# A nanobody against a rosid RNA polymerase subunit

The target was a DNA-directed RNA polymerase subunit from rosids, or possibly one domain of it.

Target sequence: MFLPHKGDILEGVVHHVYRLGVFLRCGPVKYVFLSARKMPNYRYVVGEKPVFLHDDLARIEKDVVVRFEVLGVRWIERREDITKEFMMLASLQGDMLGPVTGPDGLDL

Starting nanobody, numbered sequentially rather than by an antibody scheme: EVQLVESGGGQVETGGSLRLSCQASGSTSSIEVLAWFRQRPGKEREFVATIFLIIDPTTYGSSVKGRFTISRDNAKSTVYLQMNSLKPEDTAVYYCYAELRNSVSWGQGTQVTVSS

Modelled complex:
């Protein structure tokens, strides 16, 4: 059973980019919310393909793998077709967090 | 483009309830996020509650979780904020927020005052 805890360092793949933050999928958890307020030195760049751009030019956009720290876990507000989904709350405010490069990530 | 009009604010005693409404008009089918923010006296505008329409989860700020509920009527393009167990610390101007792919819209705000 996948059971994330506050403080865990995990990786997920971005599937939606909003001005308020991004959603990633991490294993069986479809909803990992990374708030823009938890993305230090990133700015939102509007467009048909929205992206969060770091001061050092790293990019967080759809399909990018991101390493993050878990801040907490919340149940998703119920709808008839989704009854047992978790949401993880994520942060990039620690060291060595953000888009992943190397054998299993995207180049920066 | 989307226009947002809040209503339902007012004065209420500690422990009371209010329901805020936000009516969206214009290109409402293009809205991807609906949310409520608030600005308490002397503070920056802060997140209260959000509905993400494409992937459909809701989220809440920690200071209001369990007391406030965001909901919507898809057919009416209306979002609601049910505020229960109100405290003086909830006194603020509450703003409706809509996010589209290329723009955002804010309402003009509605005052909520919670008296002791």
């Amino acid at each position: 059973m996948f059971l994330p805890h506050k403080g865990d360092i995990l990786e997920g793949v971005v599937h939606h980019v909003y001005r308020l933050g991004v959603f990633l999928r991490c294993g069986p958890v479809k909803y990992v919310f990374l708030s823009a307020r938890k993305m230090p030195n990133y700015r939102y760049v509007v467009g048909e393909k929205p992206v969060f751009l770091h001061d050092d030019l790293a990019r967080i956009e759809k399909d990018v793998v991101v390493r993050f720290e878990v801040l907490g876990v919340r149940w998703i507000e119920r709808r008839e077709d989704i009854t047992k989904e978790f949401m993880m709350l994520a942060s990039l405010q620690g060291d060595m967090l953000g888009p992943v490069t190397g054998p299993d990530g995207l180049d920066l | 483009e989307v226009q947002l009009v809040e209503s339902g604010g007012g004065q209420v005693e500690t422990g009371g309830s209010l329901r805020l409404s936000c009516q969206a008009s214009g290109s409402t089918s293009s809205i991807e996020v609906l949310a409520w923010f608030r600005q308490r006296p002397g503070k920056e505008r802060e997140f209260v509650a959000t509905i993400f329409l494409i992937i459909d989860p809701t989220t809440y700020g920690s200071s209001v979780k369990g007391r406030f509920t965001i909901s919507r009527d898809n057919a009416k393009s209306t979002v609601y904020l049910q505020m229960n167990s109100l405290k003086p610390e909830d006194t603020a101007v509450y703003y409706c927020y809509a996010e589209l792919r290329n723009s955002v819209s804010w309402g003009q705000g509605t005052q909520v005052t919670v008296s002791s």

All structures and binding effects described here were predicted by computation, and none was measured.

## CDR2 and the target's strands

The first mutation, I55->R in the binder's CDR2, probably impaired binding, according to the prediction. In the starting design, which served as the baseline, I55 lay against target H15, H16, F23 and Y31, and its backbone formed a hydrogen bond to Y31. With arginine there, the binder could not be placed reliably on the target. A flexible, charged side chain may have been a poor partner for this cluster of rings, and the mutation was discarded.

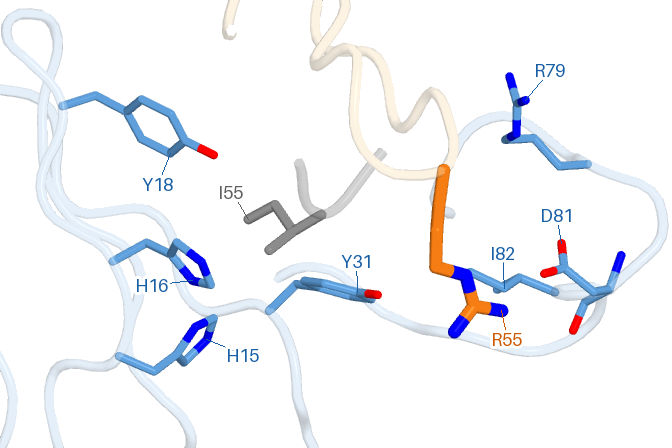
The I55->R variant is laid onto the earlier pose beside target H15, H16, Y18, Y31, R79, D81 and I82, with the old side chain gray, the new one orange and target residues blue. Only one of the repeated predictions is pictured each time, with dashes for its possible hydrogen bonds; only those that persist from model to model count as bonds in the text.

With D56->N in the same loop, the binder was expected to track the baseline closely. D56 had formed a salt bridge with target R79, and the similarly sized but neutral asparagine still rested against that arginine. The charge pair therefore seemed to contribute little, as often happens when attraction is offset by the cost of taking charges out of water. The baseline was unchanged.

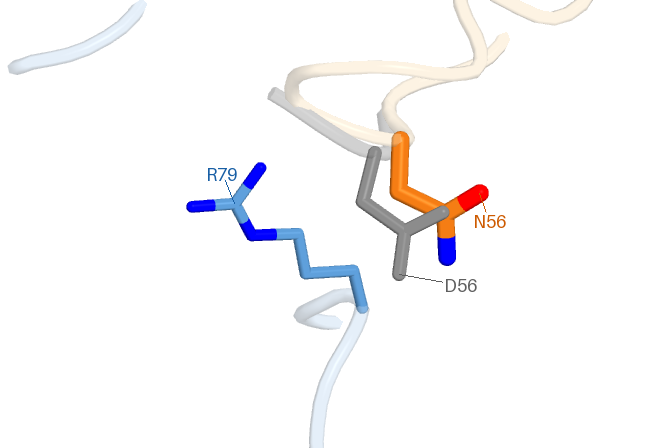
D56->N is shown with target R79.

The modeling suggested that T50->L, also in CDR2, loosened binding relative to the baseline. T50 only grazed target L20. Although a larger nonpolar side chain can enlarge such a contact, the leucine variant had no dependable binding arrangement. The position may have lacked room for it, or the threonine may have supported the binder's own structure. T50 stayed.

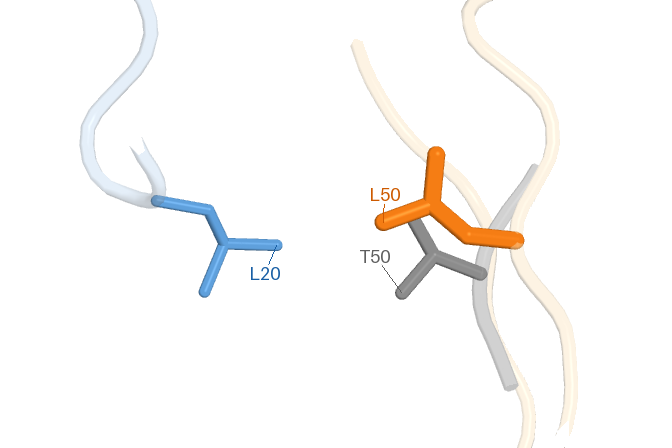
T50->L is shown with target L20.

The predicted affinity of the I55->E variant decreased. Where isoleucine had covered target H15, H16, F23 and Y31, glutamate gave no well-defined complex, and it was not kept. Since both charges had now fared poorly at position 55, the likely difficulty was placing a charge of either sign against this largely aromatic surface.

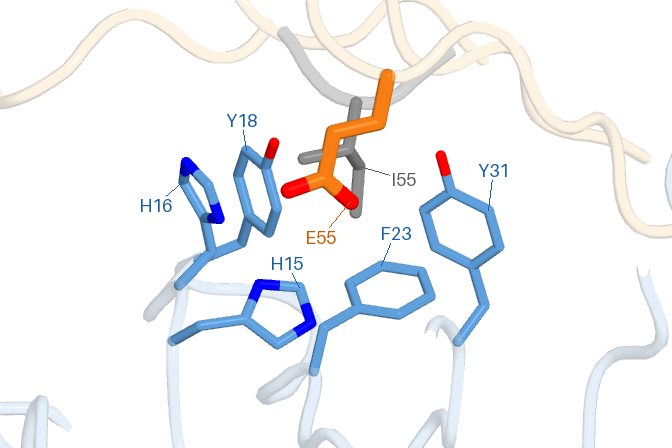
The I55->E variant is laid onto the earlier pose beside target H15, H16, Y18, F23 and Y31.

## CDR3 and the target's loops

In the computational screen, L100->K in CDR3 was predicted to leave binding about the same. Neither leucine nor lysine made a consistent contact with the target, which probably explained why so large a chemical change was tolerated. The starting design remained the baseline.

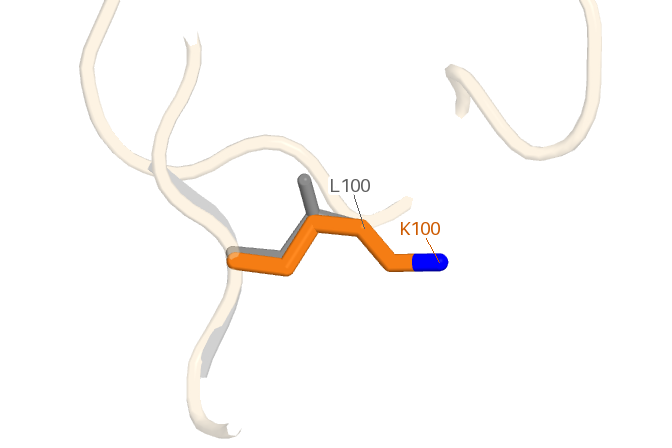
L100->K is shown with no target residue close enough to be drawn.

The neighboring mutation E99->T was predicted to impair binding. Binder E99 lay along target Y18 and R19 and accepted a hydrogen bond from the R19 backbone, whereas the threonine variant could not be positioned with confidence. Threonine is short, branched and neutral, and it plausibly could not reach the backbone site that the carboxylate had occupied. E99 was retained.

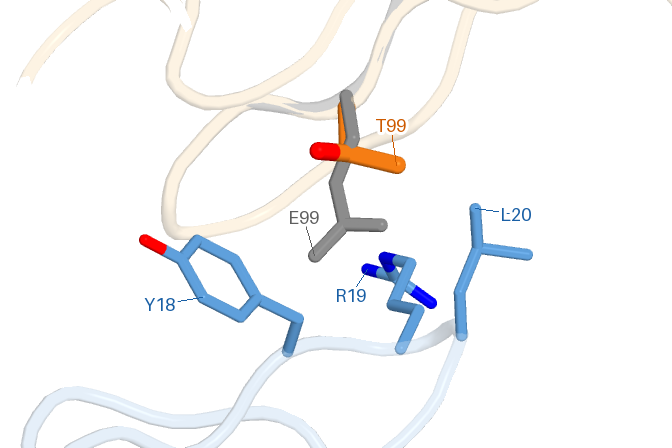
The E99->T variant is laid onto the earlier pose beside target Y18, R19 and L20.

With S103->D farther along CDR3, the binder was expected to perform much like the baseline. Serine had only brushed target R19, and aspartate made no lasting contact at all. Putting an acid near an arginine was not enough to create a salt bridge, and the mutation was not adopted.

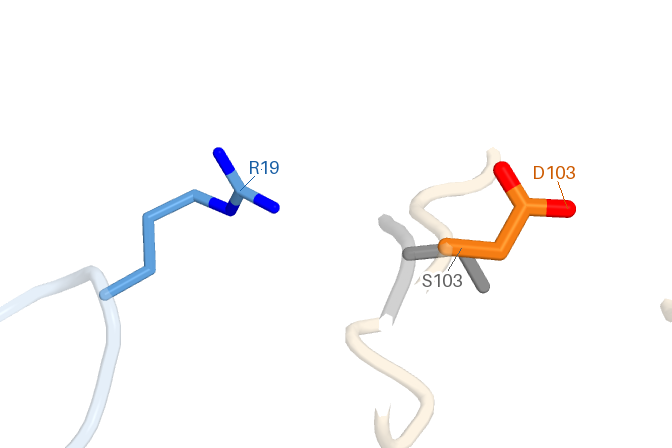
S103->D is shown with target R19.

The modeled complex suggested that S103->W did not appreciably change binding. Despite its size, tryptophan made only the same marginal contact with target R19 as serine. Elsewhere, binder D56 gained a salt bridge to target R78, with no evident net benefit. Position 103 appeared to lie at the rim, where bulk could be accommodated without being used, and serine stayed.

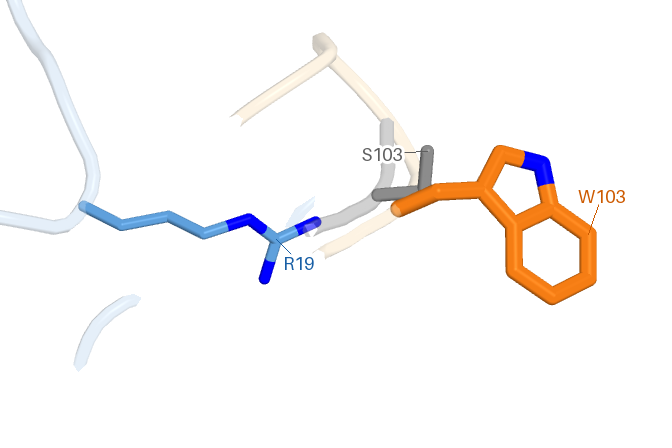
S103->W is shown with target R19.

The computed affinity of the E99->R variant fell. Glutamate's contacts with target Y18 and R19 gave way to an uncertain placement of the whole binder. Arginine has ample length, but its side chain cannot accept a hydrogen bond from a backbone NH, and it would bring positive charge close to target R19. Either feature might have caused the loss, and the mutation was dropped.

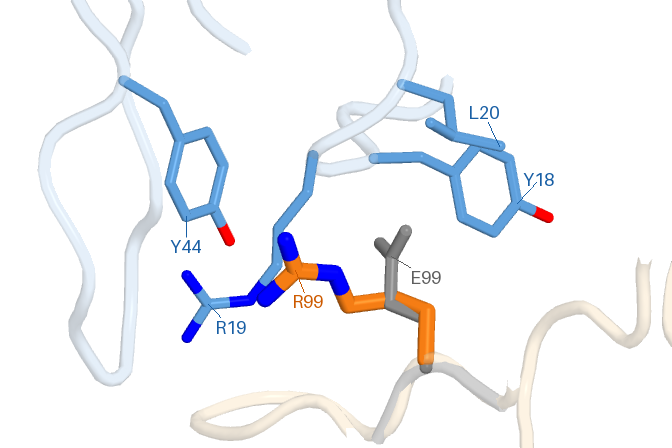
The E99->R variant is laid onto the earlier pose beside target Y18, R19, L20 and Y44.

In the screen, R101->P in CDR3 was predicted to leave binding essentially unchanged. Arginine had skimmed target Y44, V46 and G47, and proline kept light contact with Y44 and V46. In this baseline, the loop apparently tolerated both the loss of charge and a more constrained backbone. The mutation was not carried forward.

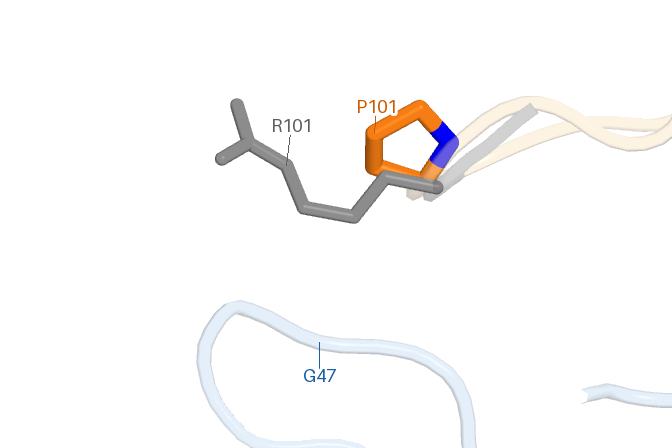
R101->P is shown with target G47.

Judging by the prediction, N102->R probably made no difference to binding. Binder N102 rested against target V46. Arginine preserved that contact, extended to G47 and formed a salt bridge with E48. The added contacts brought no clear gain, perhaps because immobilizing and desolvating a long side chain cost as much as they returned. N102 remained.

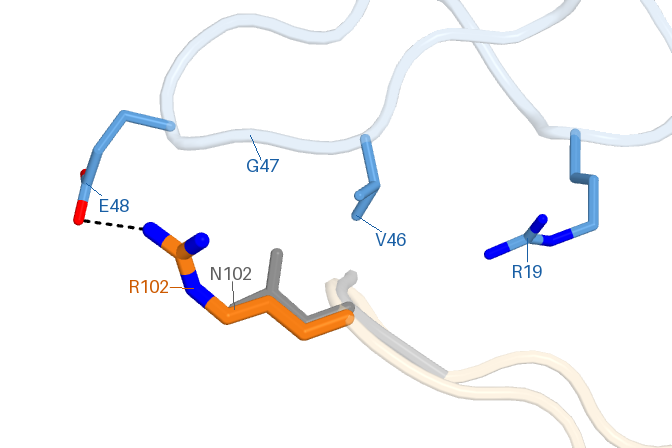
N102->R is shown with target R19, V46, G47 and E48.

With Y97->L at the base of CDR3, the binder was expected to underperform the baseline. The tyrosine had lain against target L20, a residue also contacted by binder F37, and the leucine variant yielded no trustworthy complex. Hydrophobicity alone seemed insufficient, suggesting that the reach or flat shape of tyrosine mattered. Y97 was kept.

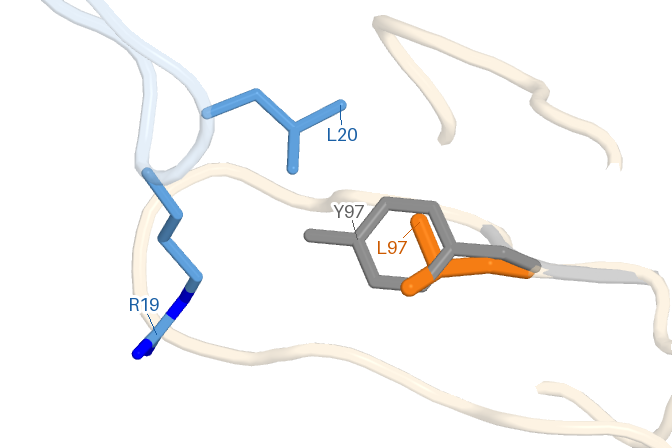
The Y97->L variant is laid onto the earlier pose beside target R19 and L20.

## The CDR2 loop and its flank

The modeled complex suggested that D56->G greatly tightened binding relative to the baseline. The salt bridge to target R79 disappeared, and glycine itself made only slight contact with target F23 and Y31. Its neighbors, however, rearranged. Binder I54 came to lie against target Y18, and the backbones of I54 and I55 both gained hydrogen bonds to that tyrosine. In exchange, I55 gave up its contact with F23 and its backbone hydrogen bond to Y31.

Because asparagine had removed the same charge without benefit, the gain probably arose from glycine's small size or backbone freedom, which may have let the loop settle around Y18. This variant became the baseline.

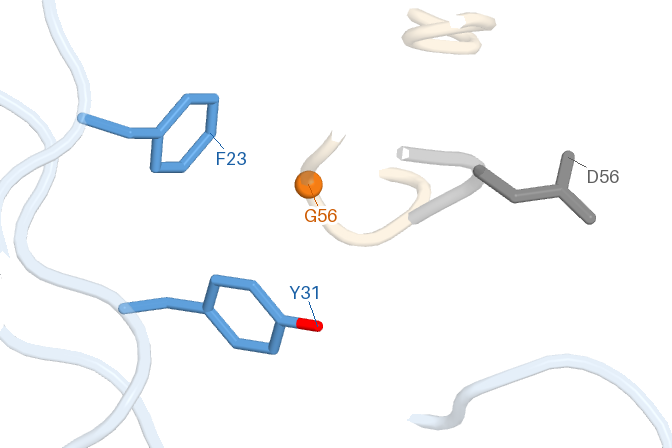
D56->G is shown with target F23 and Y31, with the old binder laid onto the new pose.

On this new background, the predicted affinity of the T59->S variant decreased. T59, on the flank of CDR2, had sat against target M87, which serine scarcely reached. Serine keeps the hydroxyl of threonine but lacks its methyl group, so the loss pointed to a small but useful nonpolar contact with the methionine. T59 was retained.

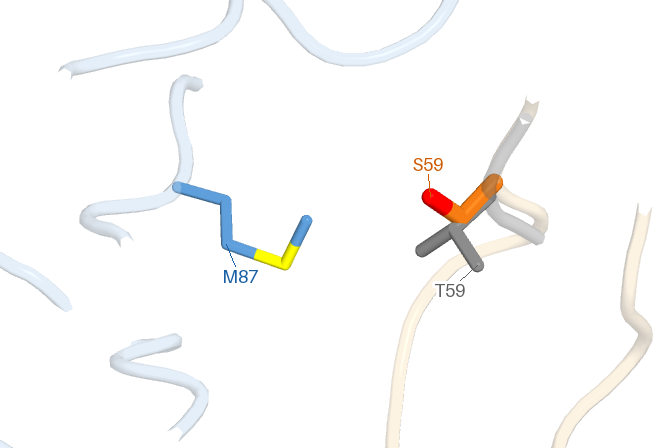
T59->S is shown with target M87.

## Around target Y18 and R19

In the screen, E99->D was predicted to weaken binding severely. In the current baseline, binder E99 contacted target Y18 and R19 and formed hydrogen bonds to the backbones of R19 and L20. Aspartate offered the same charge on a chain one methylene shorter, yet no reliable complex emerged. Together with the threonine and arginine variants, this implied that the site needed a carboxylate held at the reach of glutamate. The mutation was rejected.

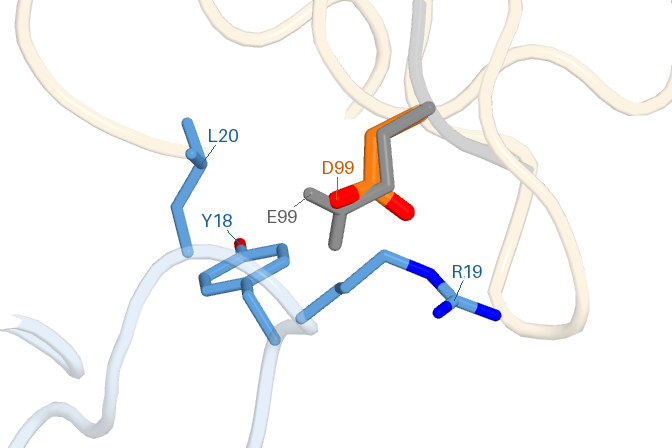
The E99->D variant is laid onto the earlier pose beside target Y18, R19 and L20.

S103->G probably impaired binding, as modeled. Serine and glycine both made only glancing contact with target R19, so the contacts did not explain the result. Aspartate and tryptophan had been tolerated here, although on the earlier baseline, and one possibility was that glycine made CDR3 too mobile. Serine stayed.

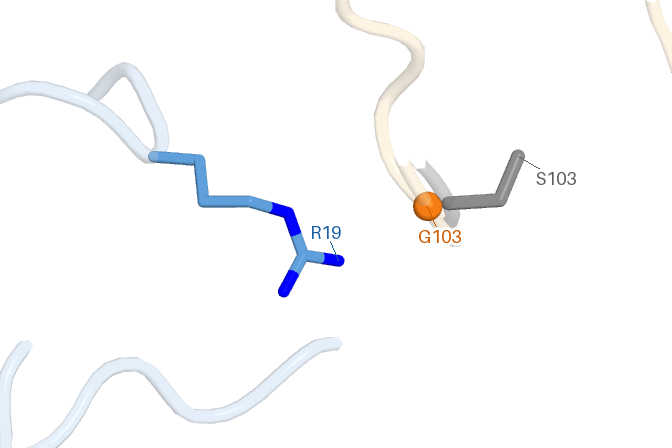
S103->G is shown with target R19.

With I55->Y included in CDR2, the binder was expected to outbind the baseline. Isoleucine had been lying against target H15, H16 and Y18. Tyrosine kept the histidine contacts and the backbone hydrogen bond to Y18, while exchanging side-chain contact with Y18 for contact with F23 and Y31. It also formed hydrogen bonds to target R25 and the K30 backbone. Across the interface, the backbone of binder N102 gained a hydrogen bond to target R19.

Unlike the charged residues tried here on the starting design, tyrosine offered a neutral ring to the aromatic cluster and a hydroxyl to its polar edge, a combination that plausibly accounted for the gain. The mutation was carried forward.

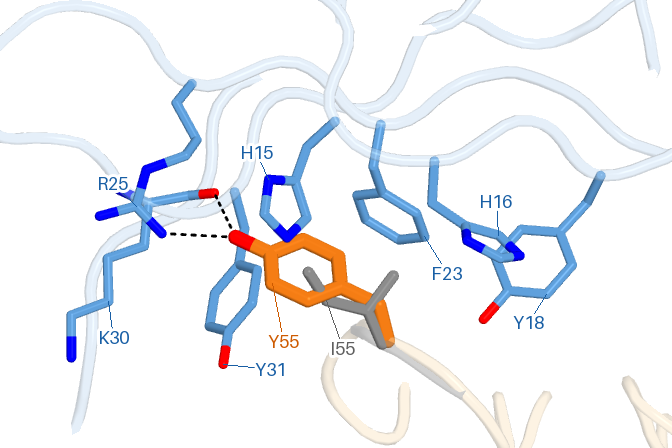
I55->Y is shown with target H15, H16, Y18, F23, R25, K30 and Y31.

## The interface as a whole

The best design combined D56->G with I55->Y. It was predicted to bind far better than the starting nanobody, although confidence in its modeled interface was only moderate.

Final sequence: EVQLVESGGGQVETGGSLRLSCQASGSTSSIEVLAWFRQRPGKEREFVATIFLIYGPTTYGSSVKGRFTISRDNAKSTVYLQMNSLKPEDTAVYYCYAELRNSVSWGQGTQVTVSS

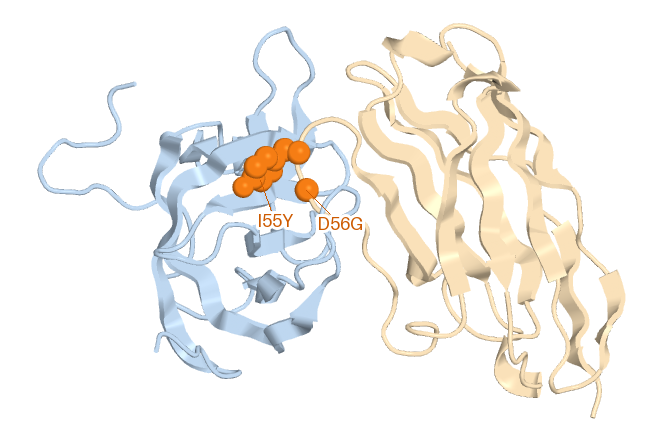
The whole final complex is shown with the target pale blue, the binder pale orange and the side chains that differ from the start as orange spheres.

The predictions favored a CDR2 that fitted closely over the target's ring-rich strands. This meant tyrosine at binder position 55, spanning target H15, H16, F23 and Y31, and glycine at 56, with the preceding backbone bonded to target Y18. Threonine was preferred to serine at 59, against target M87. Binder E32, V33, F52, I54 and P57 also covered the aromatic surface, but their requirements were not tested.

In CDR3, the predictions favored tyrosine at 97 against target L20 and, especially, glutamate at 99 to reach the backbone of target R19 and L20. Binder positions 100 to 103 were more permissive on the starting design, although R101 and N102 formed hydrogen bonds in the final complex and might be less so there.

The changes to avoid were charge at 55, leucine at 50 or 97, a shorter or positive side chain at 99, and glycine at 103. Extra peripheral salt bridges brought no predicted benefit. As modeled, this target favored close aromatic packing and well-placed backbone hydrogen bonds, with added flexibility helping at position 56 but not at 103.